# A helical minibinder for a PepSY domain-containing protein

A single arginine stands on a loop beside a strand surface crowded with glutamates and aspartates. It marks the binding site on this PepSY domain-containing protein from Alteromonadales, whose sequence here may represent just one domain.

Target: MFTRYLTAFSLTAMAALTLAACDGGSMMQSGQDSTQCTTQSQENWMEKEAFRERLEKDGYEINEFNVTDGDCYEISGYNAQQERVEIQFNPVDGSIIKQDVD

Starting binder: NELQRYQQQLQRYQRLIQQSKGSPYLRRKADFRARMIQRKIRRVQKQAGSLDRRERQRKLREIRAGLQRLRRIIRKLQQ

The 79-residue binder lays its second helix across the strands, while its third helix approaches that arginine, the target's Arg84. All structures and binding effects are computed by a model rather than measured. Each mutant is made from, and compared with, the best design so far, called the working design. Replacements always refer to binder residues.

## 1. Arg43Leu + Glu62Phe

Predicted affinity falls sharply. In the working design, Arg43 rests on target Asn66 and pairs with target Glu74, while Glu62 pairs with target Arg84 and hydrogen-bonds to target Asn63. Hydrophobic side chains can supply none of these polar bonds. The mutant has no reliable pose, so this explanation is an inference from the old contacts.

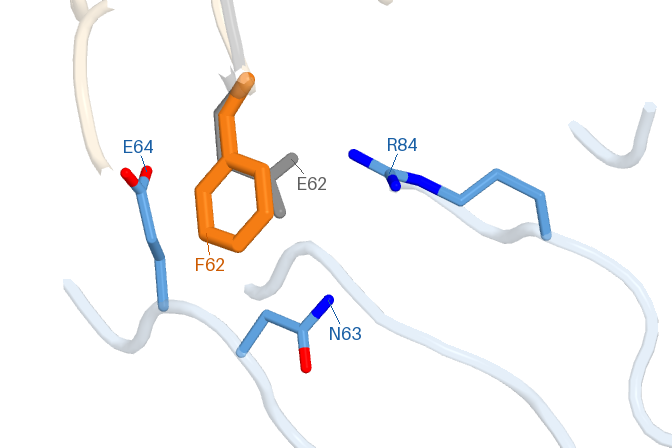
Glu62Phe overlaid on the earlier pose near target Asn63, Glu64 and Arg84, with the old side chain gray, the new one orange and target residues blue. Only one of the repeated predictions is pictured each time, with dashes for its possible hydrogen bonds; the description keeps to bonds found in a majority of the models.

## 2. Phe32Leu + Arg35Ala + Arg39Lys

This combination is predicted to destabilize the complex severely, leaving the binder's placement uncertain. Phe32 ordinarily lies against target Glu86, Gln88, Lys98 and Asp100, and Arg35 and Arg39 form salt bridges to target Asp33 and Glu74, respectively. Alanine gives up one bridge, and the other replacements alter shape and reach. Their individual costs cannot be separated.

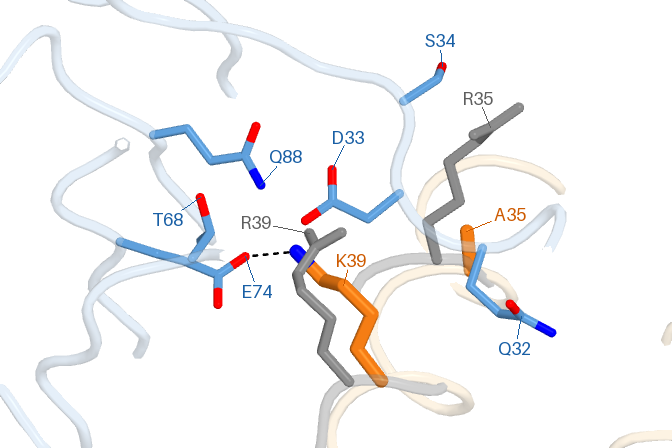
Arg39Lys and Arg35Ala with target Gln32, Asp33, Thr68 and Glu74.

## 3. Lys29Met + Arg43Tyr

The predicted effect is strongly negative. Lys29 pairs with target Asp100 and hydrogen-bonds to the backbone of target Val101; methionine offers similar length without the charged tip. Tyrosine likewise cannot reproduce Arg43's salt bridge to target Glu74. Losing both charges may explain why no dependable pose emerges.

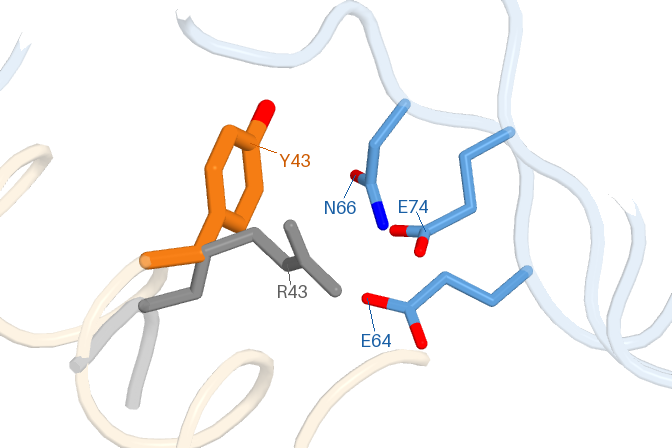
Arg43Tyr with target Glu64, Asn66 and Glu74.

## 4. Arg35Ala + Lys40Ser + Glu62Thr

The mutant underperforms badly in silico and cannot be docked with confidence. Short, neutral side chains replace the binder's partners for target Asp33, Glu86 and Arg84. Removing Lys40 should relieve its repulsion with target Arg84, but apparently that does not offset the lost salt bridges.

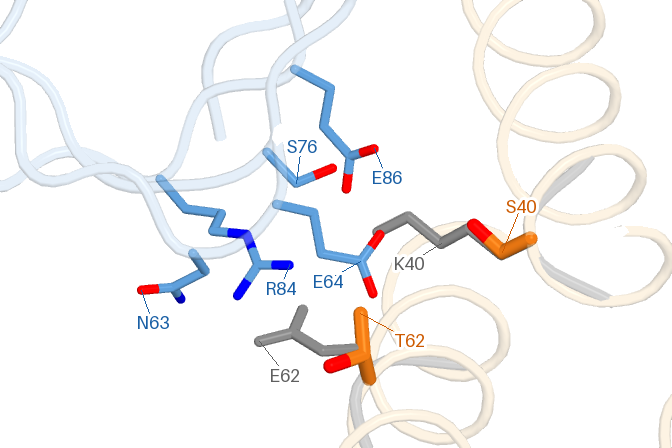
Glu62Thr and Lys40Ser overlaid on the earlier pose near target Asn63, Ser76, Arg84 and Glu86.

## 5. Arg39Phe + Glu62Thr

A large drop in predicted affinity follows. Phenylalanine might preserve Arg39's packing against target Thr68, but not its pairing with target Glu74, and threonine offers target Arg84 no charge. Both losses are plausible causes, though the new contacts are unresolved.

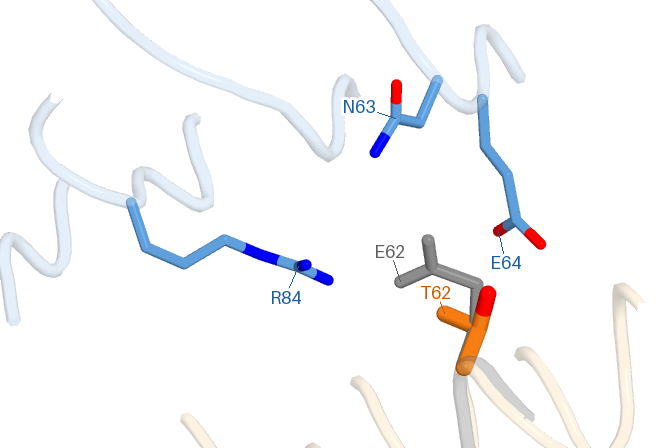
Glu62Thr overlaid on the earlier pose near target Asn63, Glu64 and Arg84.

## 6. Phe32Trp + Arg33His

This pair is predicted to destabilize the complex greatly. Binder Arg33 spans target Asp100 and Asp102, a job poorly suited to the shorter, mostly neutral histidine. Tryptophan may also crowd the patch around target Gln88 and Lys98, but there is no trustworthy pose to check.

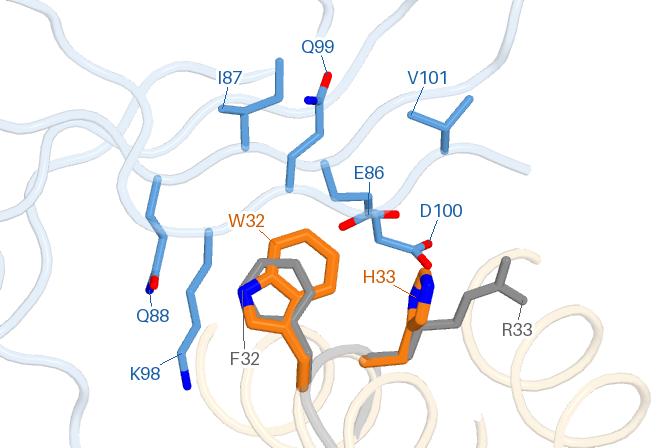
Phe32Trp and Arg33His overlaid on the earlier pose near target Glu86, Gln88, Lys98 and Asp100.

## 7. Lys40Tyr + Glu62Ile

Predicted affinity falls steeply. Lys40 engages target Ser76 and Glu86, while Glu62 complements the nearby target Arg84. Two bulky, uncharged residues erase this arrangement of opposite charges, which may be why the binder finds no settled position.

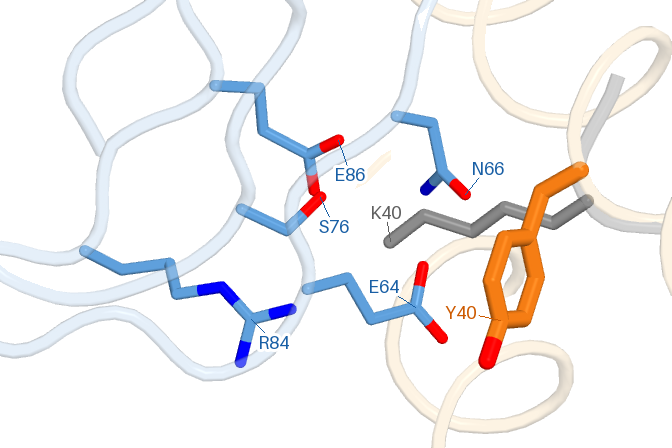
Lys40Tyr overlaid on the earlier pose near target Ser76, Arg84 and Glu86.

## 8. Phe32Ile + Arg33Lys

In silico, the mutant underperforms by a wide margin, with no convincing pose. Lysine retains the charge facing target Asp100 and Asp102, whereas isoleucine trades a broad ring for a compact branch. Reduced packing around target Glu86 and Gln88 is a possible cause, but neither replacement is tested alone.

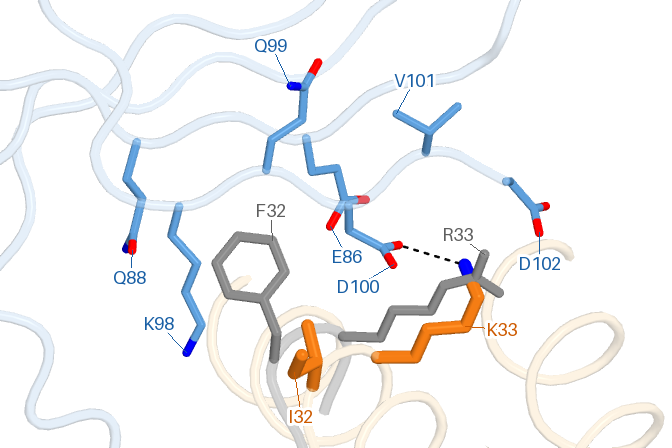
Phe32Ile and Arg33Lys with target Glu86, Gln88, Lys98, Asp100 and Asp102.

## 9. Lys29Glu + Arg33Asn + Glu62Tyr

The predicted effect is heavily negative, and the binding geometry is again uncertain. Both cations facing target Asp100 disappear, one becoming an acid that would probably repel it. Tyrosine also removes the salt bridge to target Arg84.

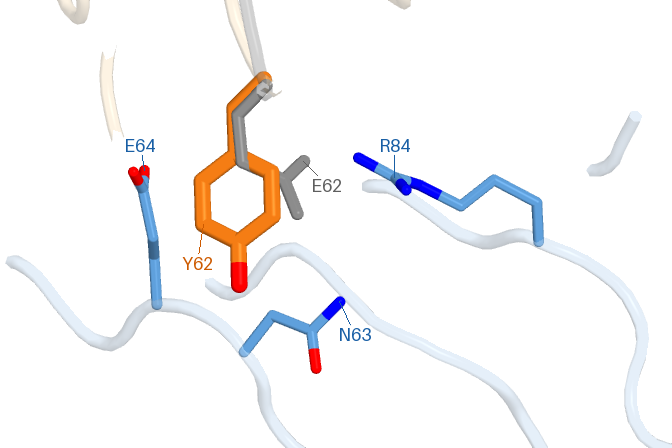
Glu62Tyr overlaid on the earlier pose near target Asn63, Glu64 and Arg84.

## 10. Gln14Arg + Arg33Lys + Met36Phe

Predicted affinity rises, and this mutant becomes the working design. On the first helix, Arg14 reaches target Asp33, where glutamine made no lasting contact. Lys33 keeps the bridges to target Asp100 and Asp102 and adds one to target Glu86. Phe36 extends methionine's footprint on target Glu74 and Glu86 to Ile75 and Ser76, suggesting that a flat ring suits this strand surface.

Binder Lys40 and Glu62 lose their hydrogen bonds to target Ser76 and Asn63, respectively. The net gain cannot be assigned to any one replacement.

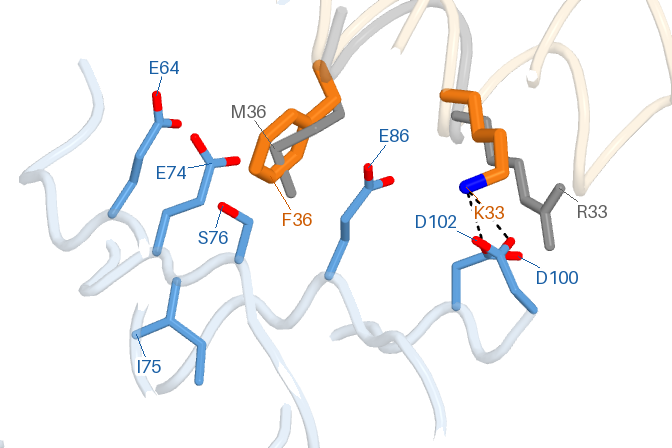
Met36Phe and Arg33Lys with target Glu74, Ile75, Ser76, Glu86, Asp100 and Asp102.

## 11. Lys33Val + Arg35Lys

The mutant underperforms severely in silico and lacks a credible pose. Valine forfeits Lys33's bridges to target Glu86, Asp100 and Asp102. Arg35 now hydrogen-bonds to the backbone of target Gly31 and Gln32, which lysine, with its smaller head group, may do less well.

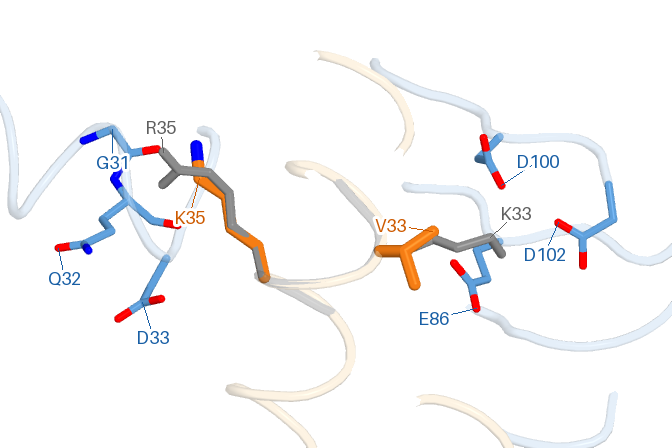
Lys33Val and Arg35Lys overlaid on the earlier pose near target Gly31, Gln32, Glu86, Asp100 and Asp102.

## 12. Phe32Leu + Arg42Lys + Lys76Arg

These replacements are predicted to stabilize the complex, and all are carried forward. Leu32 still touches target Lys98 and Asp100 but withdraws from Glu86 and Gln88, while binder Phe36 leaves target Ile75 and gains Ile87 and Gln88. The smaller leucine may make room for the neighboring ring, which was absent when Leu32 appeared in mutant 2.

Lys42 only grazes target Asp33, giving up arginine's salt bridge, and binder Lys33 loses its bridge to target Glu86. Binder position 76 makes no persistent contact before or after.

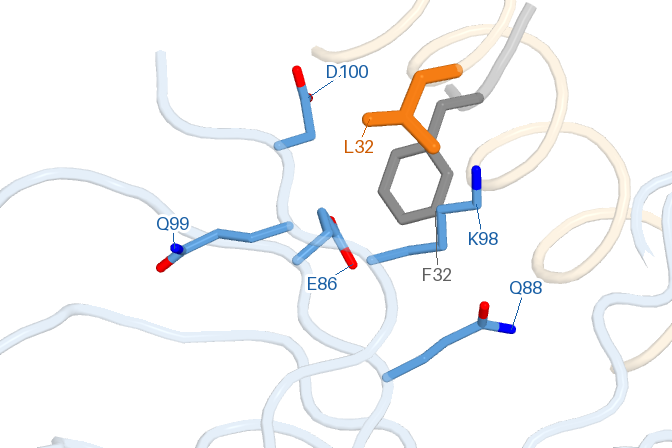
Phe32Leu with target Glu86, Gln88, Lys98 and Asp100.

## 13. Gln18Arg + Lys33Arg + Arg69Gln

Predicted affinity falls a long way, with no well-defined pose. Gln18 had no stable contact, and arginine at binder position 33 already paired with the target's aspartates in the starting design. Suspicion therefore rests on Arg69Gln, which removes a salt bridge to target Asp102 even as it eases repulsion with target Arg84. The combination leaves that unproven.

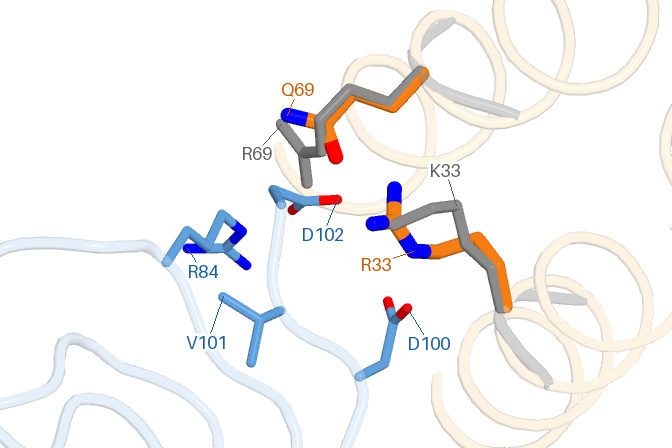
Lys33Arg and Arg69Gln overlaid on the earlier pose near target Arg84, Asp100 and Asp102.

## 14. Arg61Gln + Glu62Asp

The predicted effect is positive, giving a new working design. Glu62 had come to make only glancing contact with target Arg84; the shorter Asp62 restores a salt bridge, despite lying close to target Glu64 and Glu86. This fits the poor showing of every mutant with a neutral residue here. Position 61 has no regular target contact in either form, though removing its charge could also contribute.

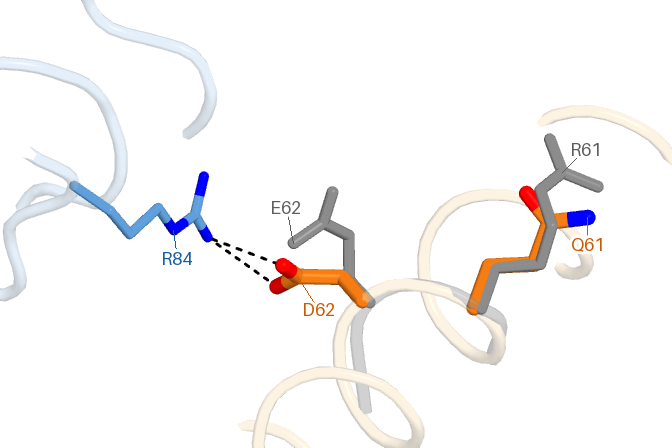
Glu62Asp and Arg61Gln with target Arg84.

## 15. Leu32Ile + Val44Ala + Asp52Ser

This mutant underperforms in silico, so the working design stands. Ile32 touches target Lys98 and Asp100 just as leucine does, and binder positions 44 and 52 remain off the interface. Binder Phe36 and Arg43 even gain contacts, so the interface does not explain the decline. Isoleucine's weaker preference for helices is one possibility.

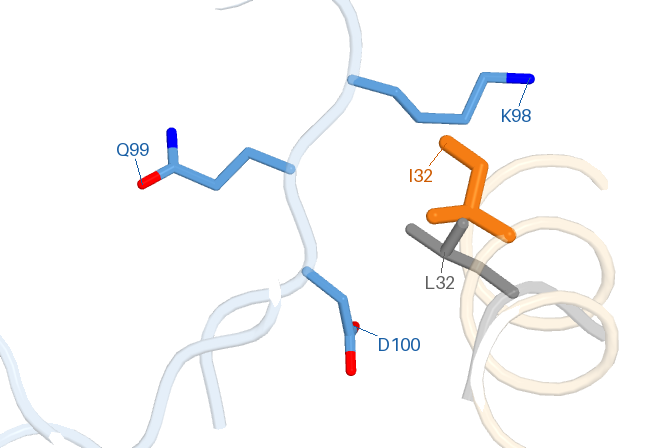
Leu32Ile with target Lys98, Gln99 and Asp100.

## 16. Arg39Gly + Lys40Ala

A major loss of predicted affinity results, and the model cannot place the binder reliably. Arg39 and Lys40 supplied adjacent salt bridges to target Glu74 and Glu86. Both are removed, and glycine may also loosen the second helix.

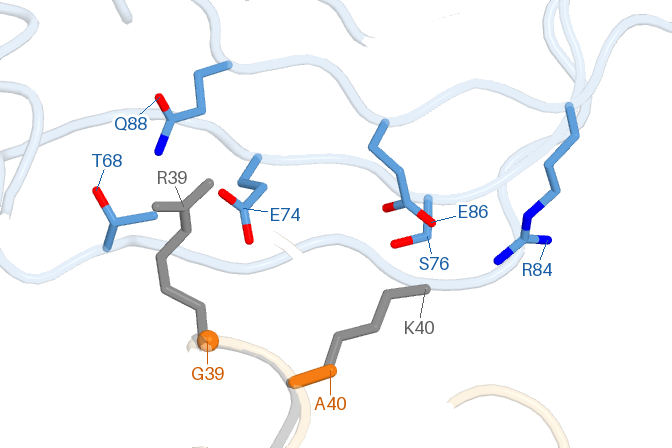
Arg39Gly and Lys40Ala overlaid on the earlier pose near target Glu74, Arg84 and Glu86.

## The final design

Mutant 14 is the best overall, combining Gln14Arg + Phe32Leu + Arg33Lys + Met36Phe + Arg42Lys + Arg61Gln + Glu62Asp + Lys76Arg. It far outperforms the starting design in silico, and its interface is modelled with confidence.

Final binder: NELQRYQQQLQRYRRLIQQSKGSPYLRRKADLKARFIQRKIKRVQKQAGSLDRRERQRKLQDIRAGLQRLRRIIRRLQQ

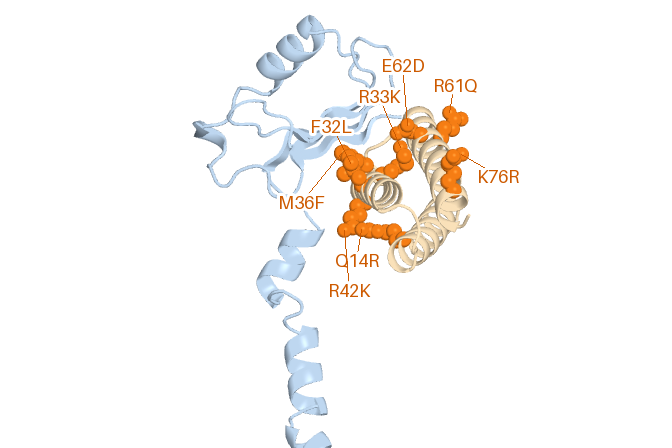
The final complex, with the target pale blue, the binder pale orange and side chains that differ from the start shown as orange spheres.

## What the target wants

The predictions favor long, positively charged side chains along the acidic strands. Binder Lys29 and Lys33 serve target Asp100, Lys33 and Arg69 serve target Asp102, Arg39 and Arg43 meet target Glu74, and Lys40 meets target Glu86. At the edges, binder Lys59 pairs with target Glu64, and binder Arg35 hydrogen-bonds to the backbone of target Gln32.

Among these charges, the favored packing pair is phenylalanine at binder position 36, spread over target Glu74, Glu86, Ile87, Gln88 and Asp100, and leucine at 32, against target Lys98 and Asp100. Target Arg84 calls for an acid at binder position 62, with aspartate in the best design.

The predictions argue against replacing these salt-bridging residues with neutral ones, placing an acid opposite target Asp100, or using isoleucine or tryptophan at binder position 32. Because every mutant combines replacements, these preferences are better supported as a pattern than position by position.